# Mutations in a nanobody modelled against a DUF427 protein

The target is a DUF427 domain-containing protein from Nonomuraea terrae, possibly a single domain of it.

Target sequence: MKAVAGETVVAEAANEAVVMMEGNVYFPPDSVVAGVLRDSATPYTCPWKGRAQYHDVLVGETVLNDGAWSYPDVNKSAAARVGRDFSGYVAFDGRQVRIEV

Starting nanobody sequence: QVQLQESGGGLVQAGGSLRLSCAASGRTLSNFNVAWFRQTPGKEREFVAAILASKGTTLYADSVKGRLTISRGNAKNTVSLQMNVLKPDDTAVYYCAARDVSSRSLTSYWGQGTQVTVSS

Structure prediction before any mutation:
């Protein structure tokens, strides 16, 4: 799977390496290209996954504000529900970033 | 902390080759995702190539596919960009960026850049 912002691939992982949750594809952090993400100050806490970290996606002249997010410290119950710890996995906003299978 | 230094830039004729190197000090790059970006005056930095720590996956911008090759030099703690069949459009300052894949922060370290100039 690839996450593509404009014409730039920003993450690429094997299908079995991603986690699918609530219609979003979560990429392992080692699959994310260096230099394309910047932390955002946007606050959010998911009731079951825990505290989110939003990221801007940086592609050429374009900044995709809050185009990605991750859960740095996934709640223990969430990891148990999913069957794996997805702490630090990165999801992308489908309105701003395209997922290619 | 890691410090990155690019080298290998210079002046080259169109059709020629250069090999850029991104050397790290402070920490090994084996657990880092590394990417090359380039920037021309008046434009934003553009993605060129990346190498991921997991499985050594490589990614290339469409504009450079088939001409550029990114690789790791683990013994020298470097990442290299072999640049072949260079064109005047490849003229830019080239930067390497690196991110520790074990870190919870997705912020990258950046080098200072190396100038590549391709004359026609």
């Amino acid at each position: 799977m690839k996450a593509v912002a404009g014409e730039t691939v920003v993450a690429e992982a094997a299908n079995e390496a991603v986690v699918m949750m609530e219609g979003n594809v979560y990429f392992p952090p080692d699959s994310v290209v260096a230099g394309v993400l910047r932390d955002s100050a946007t606050p959010y806490t998911c009731p079951w996954k825990g505290r989110a970290q939003y990221h801007d996606v940086l592609v050429g002249e374009t900044v995709l504000n809050d185009g990605a997010w991750s859960y740095p410290d996934v709640n223990k119950s969430a990891a148990a529900r999913v069957g794996r710890d997805f702490s630090g996995y990165v999801a992308f906003d489908g309105r701003q970033v395209r997922i290619e299978v | 902390q890691v410090q990155l230094q690019e080298s290998g830039g210079g002046l080259v004729q169109a059709g020629g080759s250069l090999r850029l190197s991104c050397a790290a000090s402070g920490r090994t790059l084996s657990n880092f995702n590394v990417a090359w970006f380039r920037q021309t005056p008046g434009k934003e930095r553009e993605f060129v190539a990346a190498i991921l720590a997991s499985k050594g996956t490589t990614l290339y911008a469409d504009s450079v596919k088939g001409r550029l090759t990114i690789s790791r030099g683990n013994a020298k703690n470097t990442v290299s960009l072999q640049m072949n069949v260079l064109k005047p459009d490849d003229t830019a300052v080239y930067y390497c960026a690196a991110r520790d894949v074990s870190s919870r922060s997705l912020t990258s370290y950046w080098g200072q850049g190396t100038q590549v100039t391709v004359s026609s």

The site centres on the target's loop from Pro28 to Val36, which presents an acidic Asp30, small nonpolar side chains and accessible backbone. Nearby strands and the loops bearing Pro72 and Ser87 surround it. All structures and binding changes described here come from computation, not laboratory measurement.

Each trial mutates the baseline, the best nanobody so far. Numbering is sequential along each chain and follows no antibody scheme.

## Trial 1: L52F and S108T

Leu52 in CDR2 rests against target Ser31, and Ser108 in CDR3 hydrogen-bonds to the backbone of target Gly35. For the double variant, binding probably deteriorates. Phe52 extends to target Val32 and Val33, but Thr108 only grazes Gly35, and binder Ser54 loses target Asp30. The added packing apparently fails to repay the lost hydrogen bonds.

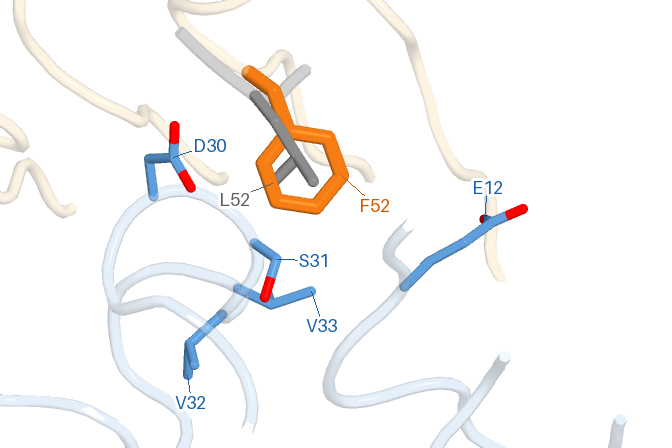
L52F near target Ser31, Val32 and Val33, with the old side chain gray, the new one orange and target residues blue. Each close-up shows one of several predicted models, with close polar atoms joined by dashes; the text goes by what most predictions agree on, which may be fewer bonds.

## Trial 2: A35R and L106H

Ala35 in CDR1 sits against target Ala34, and Leu106 in CDR3 against target Leu37 and His55. The bottom line is much poorer predicted binding, with no reliable pose. Both mutations put polar groups into nonpolar contacts, and either could be responsible.

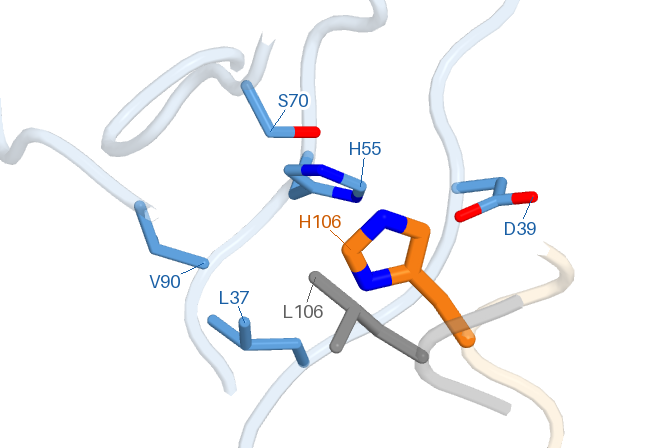
L106H overlaid on the earlier pose, near target Leu37, His55 and Val90.

## Trial 3: N33L, S105K, T107E and S108M

Asn33 in CDR1 hydrogen-bonds to the backbone of target Asp30 and Val32, as Ser108 does to Gly35. Ser105 and Thr107 merely brush target Asp39. Given these mutations, predicted binding drops steeply, and the nanobody cannot be placed with confidence. Neither leucine nor methionine can replace the side-chain hydrogen bonds, a plausible cause.

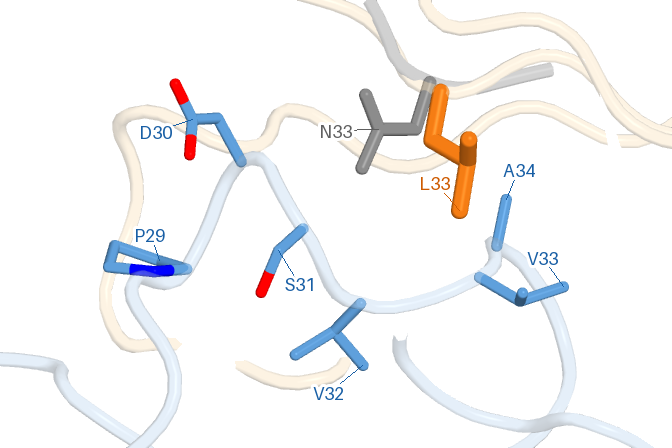
N33L overlaid on the earlier pose, beside target Pro29 to Ala34.

## Trial 4: N33F

Here the Asn33 amide, which bonds to the target loop's backbone, is replaced alone. The sequence containing N33F is predicted to bind far more loosely. Phe33 packs along target Asp30 to Val33, while binder Ala50 and Leu52 lose their packing and Ser54 its hydrogen bond. The ring seems to displace CDR2 while offering no polar partner to the backbone.

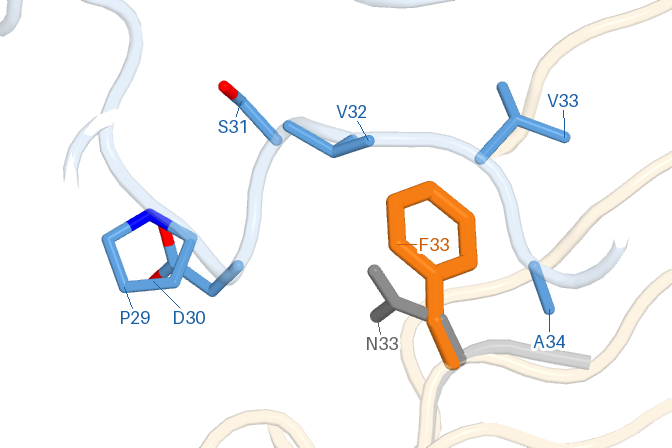
N33F beside target Asp30, Ser31, Val32 and Val33.

## Trial 5: N33D

Aspartate keeps the shape of Asn33, the partner of target Asp30 and Val32, but adds a charge. When N33D is introduced, the modelled complex is much weaker and has no dependable pose. Aspartate cannot donate hydrogen bonds to backbone carbonyls and may repel Asp30, so the amide itself appears to matter.

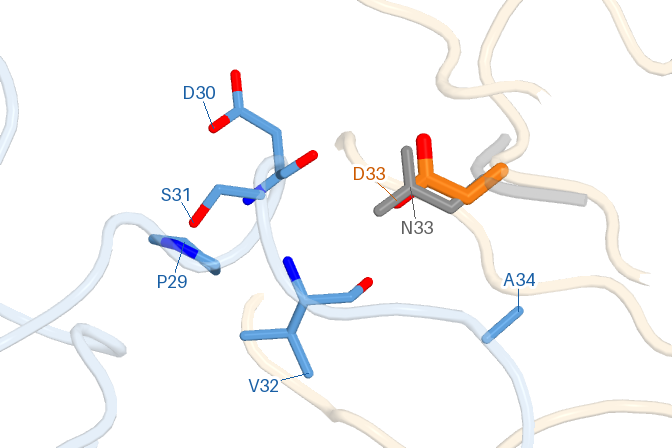
N33D near target Pro29, Asp30 and Val32.

## Trial 6: R99Y and L106I

In CDR3, Arg99 hydrogen-bonds to the backbone of target Pro29, and Leu106 lies on target Leu37 and His55. For this variant, binding probably deteriorates sharply. No convincing pose emerges. An aromatic ring or a branch close to the backbone could fit badly, but the effects cannot be separated.

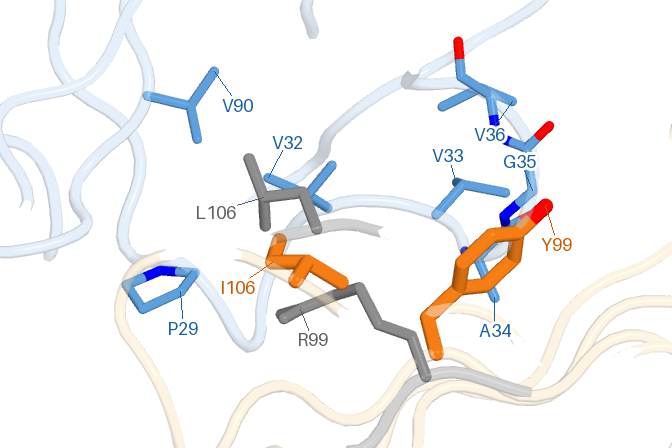
L106I and R99Y overlaid on the earlier pose, near target Pro29, Val32 to Val36 and Val90.

## Trial 7: L106M and S108L

Leu106 covers target Leu37 and His55, while Ser108 bonds to target Gly35. The prediction comes down to far poorer binding, without a trustworthy pose. Methionine stays nonpolar but changes shape, and leucine puts bulk in place of a hydroxyl. Either might disrupt this end of CDR3.

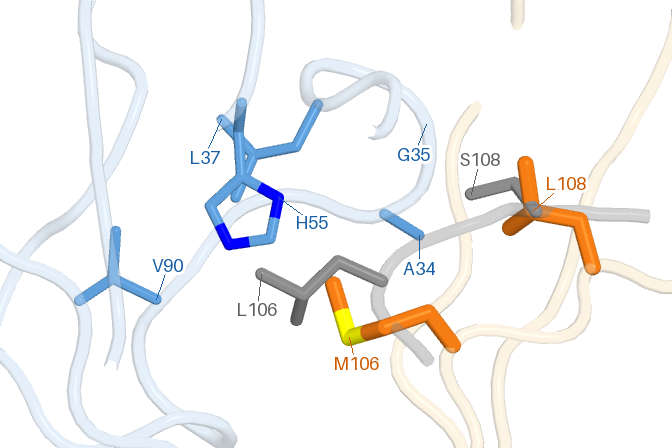
L106M and S108L near target Gly35, Leu37 and His55.

## Trial 8: L59S, V101L, S105N and L106G

Leu59 in CDR2 packs against target Val9 and Glu12, Val101 against Asp30, and Leu106 against Leu37 and His55. Ser105 skims target Asp39. With these mutations, predicted binding falls a long way. Leu101 still meets Asp30, but Ser59 scarcely reaches Val9, and Asn105 and Gly106 make no lasting contact. Stripping away both leucines' nonpolar surface is a likely cause.

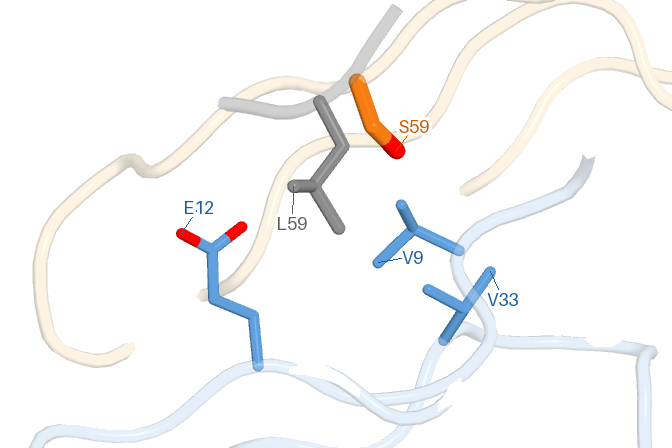
L59S near target Val9, Glu12 and Val33.

## Trial 9: V101T

Val101 in CDR3 lies against target Asp30. The sequence containing V101T is expected to bind about as tightly, and the baseline stands. Threonine, similar in shape, preserves the packing, although binder Ser54 loses its hydrogen bond to Asp30.

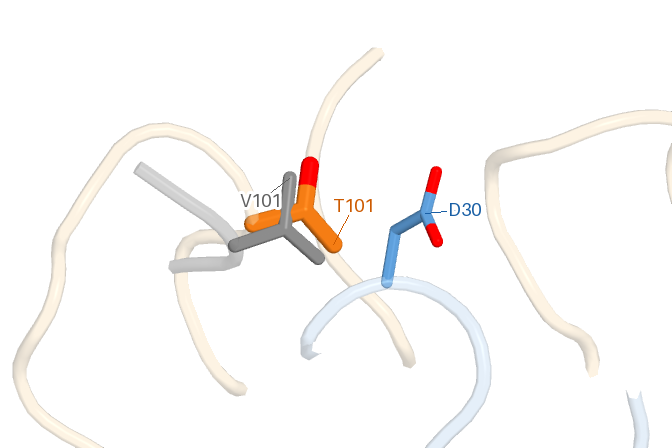
V101T beside target Asp30.

## Trial 10: L52I and S108Y

Leu52 touches target Ser31, and Ser108 bonds to the backbone of target Gly35. With both replaced, the predicted complex is much weaker, and its pose is uncertain. Tyrosine may be too large for the close approach to Gly35, though Ile52 could contribute.

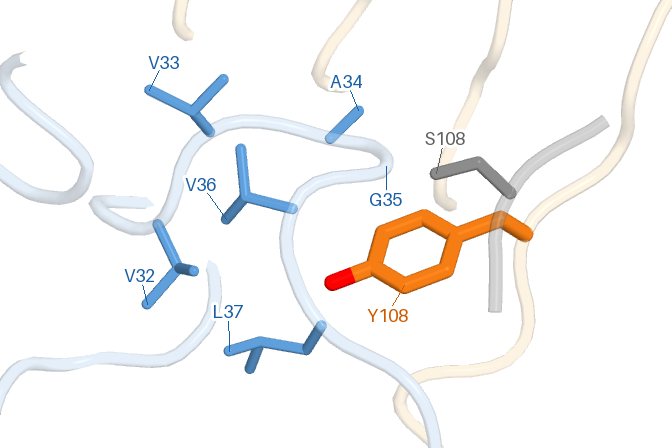
S108Y near target Ala34, Gly35, Val36 and Leu37.

## Trial 11: N33G, L59V, R104N and S108F

Asn33, Arg104 and Ser108 all bond to the target's backbone, Arg104 at Pro72, while Leu59 covers target Val9 and Glu12. For this variant, binding probably deteriorates greatly. No credible pose remains. Losing the amide at 33 could suffice, judging by the single mutations there.

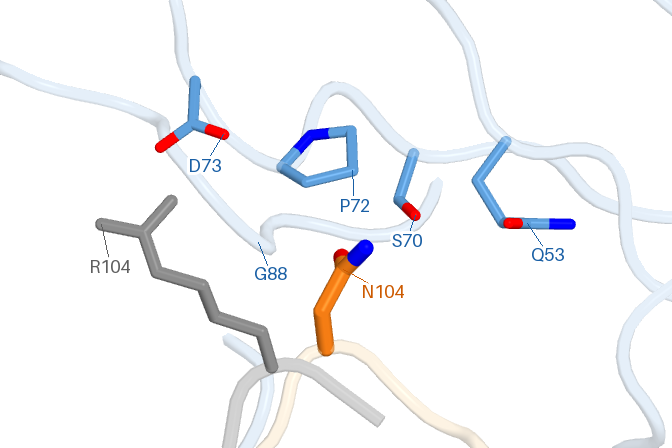
R104N overlaid on the earlier pose, near target Ser70, Pro72 and Asp73.

## Trial 12: S54R, V101T, S103T and R104S

Ser54 in CDR2 hydrogen-bonds to target Asp30, which Val101 also touches. Ser103 has no stable contact, and Arg104 bonds to the backbone of target Pro72. The net result is improved predicted binding, and all four mutations enter the baseline.

Arg54 forms a salt bridge with Asp30, and Thr101 keeps its packing there. Thr103 brushes target Pro29, and Ser104 settles against target Ser87. Charge pairing is an appealing explanation, but this trial isolates no single mutation.

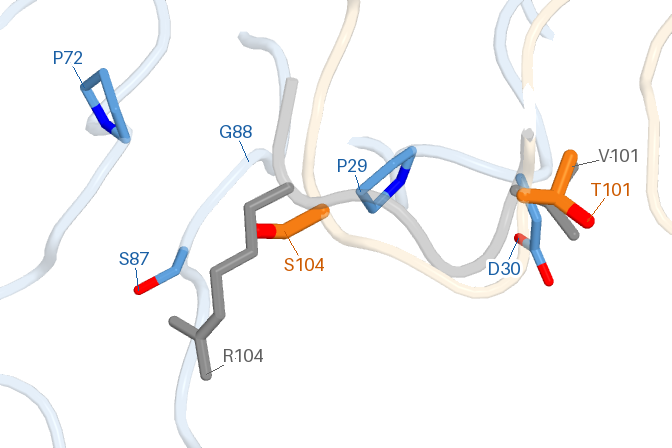
R104S and V101T near target Pro29, Asp30, Pro72 and Ser87, with the old binder overlaid on the new pose.

## Trial 13: G56N and S102T

Neither Gly56 in CDR2 nor Ser102 in CDR3 contacts the target consistently. Given these mutations, predicted binding rises, and both are carried forward. The new residues also stay clear of the target, so direct contacts do not explain the gain. Elsewhere, Asn33 gains a bond to the backbone of target Pro29 and packing on Asp30, and Ser104 bonds to the backbone of target Pro72. The loops may have settled differently.

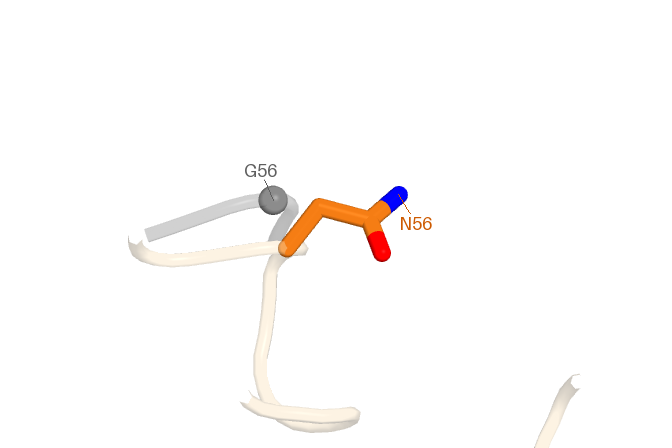
G56N, with no target residue close enough to be drawn.

## Trial 14: S104R

Ser104 bonds to the backbone of target Pro72 and packs against Pro72 and Ser87. The sequence with arginine restored is predicted to bind more loosely. Arg104 keeps the hydrogen bond and adds salt bridges to target Asp73 and Asp85, yet Asn33 loses its new contacts with Pro29 and Asp30. Reaching these peripheral charges may pull the nanobody off the central loop.

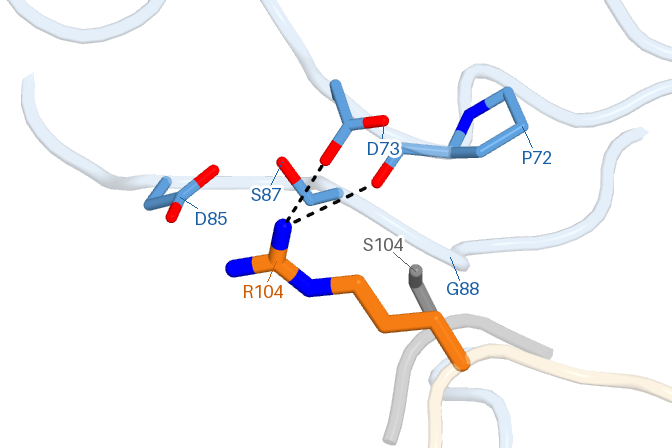
S104R near target Pro72, Asp73, Asp85 and Ser87.

## Trial 15: T101V

Thr101 packs against target Asp30. When valine returns, the computed complex is weaker. Val101 still touches Asp30, but Asn33 and Arg54 no longer pack there, and Asn33 loses its bond to target Pro29. Since the exchange was neutral in trial 9, threonine's advantage seems to depend on its neighbours, perhaps including Arg54.

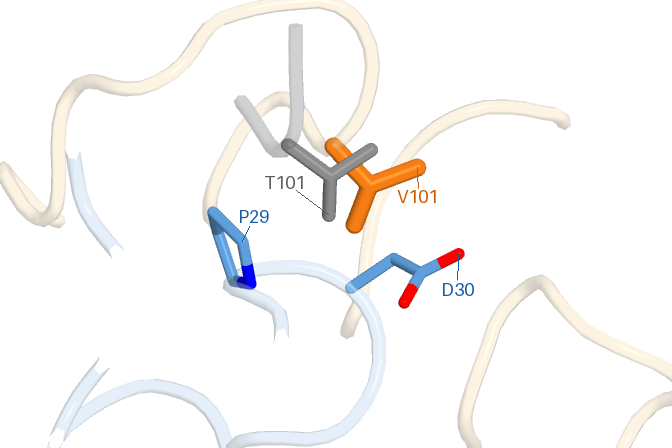
T101V beside target Pro29 and Asp30.

## Trial 16: L59V, R99F, S104N and L106M

Leu59 now rests on target Val9, and Leu106 on target His55 and Val90. Arg99 bonds to the target backbone at Pro29 and Val32, and Ser104 at Pro72. For this variant, binding probably deteriorates severely, and no pose is well supported. The cause is unresolved, although it again combines an aromatic at 99 with a replacement of Leu106.

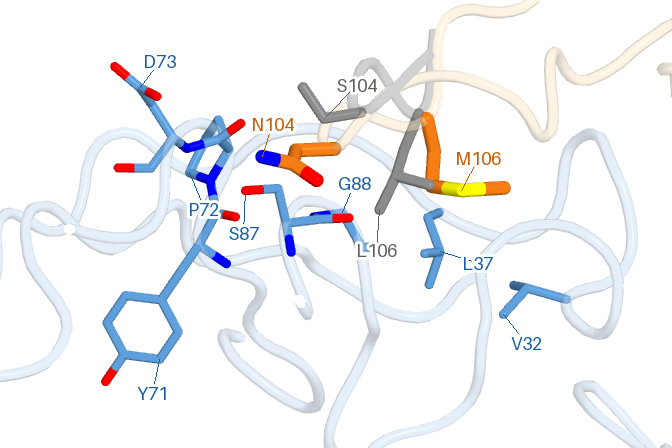
L106M and S104N overlaid on the earlier pose, near target Leu37, Pro72 and Ser87.

## Trial 17: R99A

Arg99 reaches from CDR3 to hydrogen-bond with the backbone of target Pro29 and Val32. On balance, R99A gives improved predicted binding and joins the baseline.

Ala99 only grazes target Ala34, and Asn33 gives up its bond to target Asp30. However, binder Ala53 gains a backbone-to-backbone hydrogen bond with Asp30, and Arg54 adds packing on target Ala17 and Ser31. Removing bulk probably lets CDR2 sit closer, which would also fit the poor results of variants carrying tyrosine or phenylalanine here.

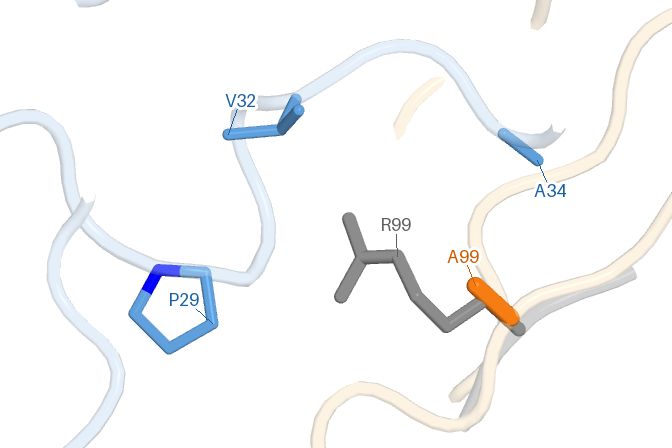
R99A near target Pro29, Val32 and Ala34.

## Trial 18: R54P

Arg54 holds target Asp30 by a salt bridge and a backbone hydrogen bond, and packs against it and target Ala17, Pro28 and Ser31. Given R54P, predicted binding drops sharply. Pro54 hardly reaches Asp30, and the Ala53 backbone bond disappears. Proline lacks both the charge and a backbone NH, and may also distort the loop.

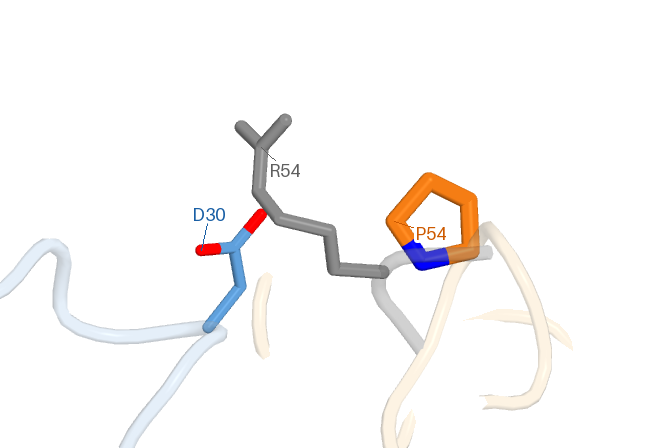
R54P beside target Asp30, with the old binder overlaid on the new pose.

## What the predictions favor

The best design comes from trial 17 and carries S54R, G56N, R99A, V101T, S102T, S103T and R104S. Its interface is confidently modelled, and its predicted binding is far better than that of the starting nanobody.

Final sequence: QVQLQESGGGLVQAGGSLRLSCAASGRTLSNFNVAWFRQTPGKEREFVAAILARKNTTLYADSVKGRLTISRGNAKNTVSLQMNVLKPDDTAVYYCAAADTTTSSLTSYWGQGTQVTVSS

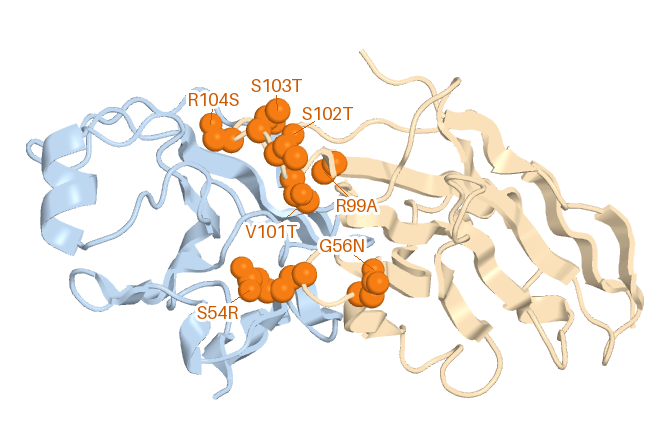
The final complex, with the target pale blue, the binder pale orange and the side chains that differ from the start as orange spheres.

The predictions favor polar partners for the target's central loop: an asparagine amide at binder position 33, arginine at 54 against target Asp30, and threonine at 101 alongside. Small side chains suit 99 and 104, where alanine and serine outperform arginine despite its additional polar contacts.

Around this core, binder Leu52 covers target Ser31 and Val33, Leu59 meets Val9, and Leu106 lies on Leu37, His55 and Val90. Binder Ala35 fits against target Ala34, and Ser108 bonds to target Gly35. Keeping these residues is favored, although they were only changed in combinations. Framework residues Phe37, Phe47 and Trp110 add aromatic packing that no trial tests.

The changes to avoid are an acid or hydrophobe at 33, proline at 54 and, less certainly, bulk at 99 or 108. In these models, extra contacts at the rim do not repay a looser fit on the loop around target Asp30.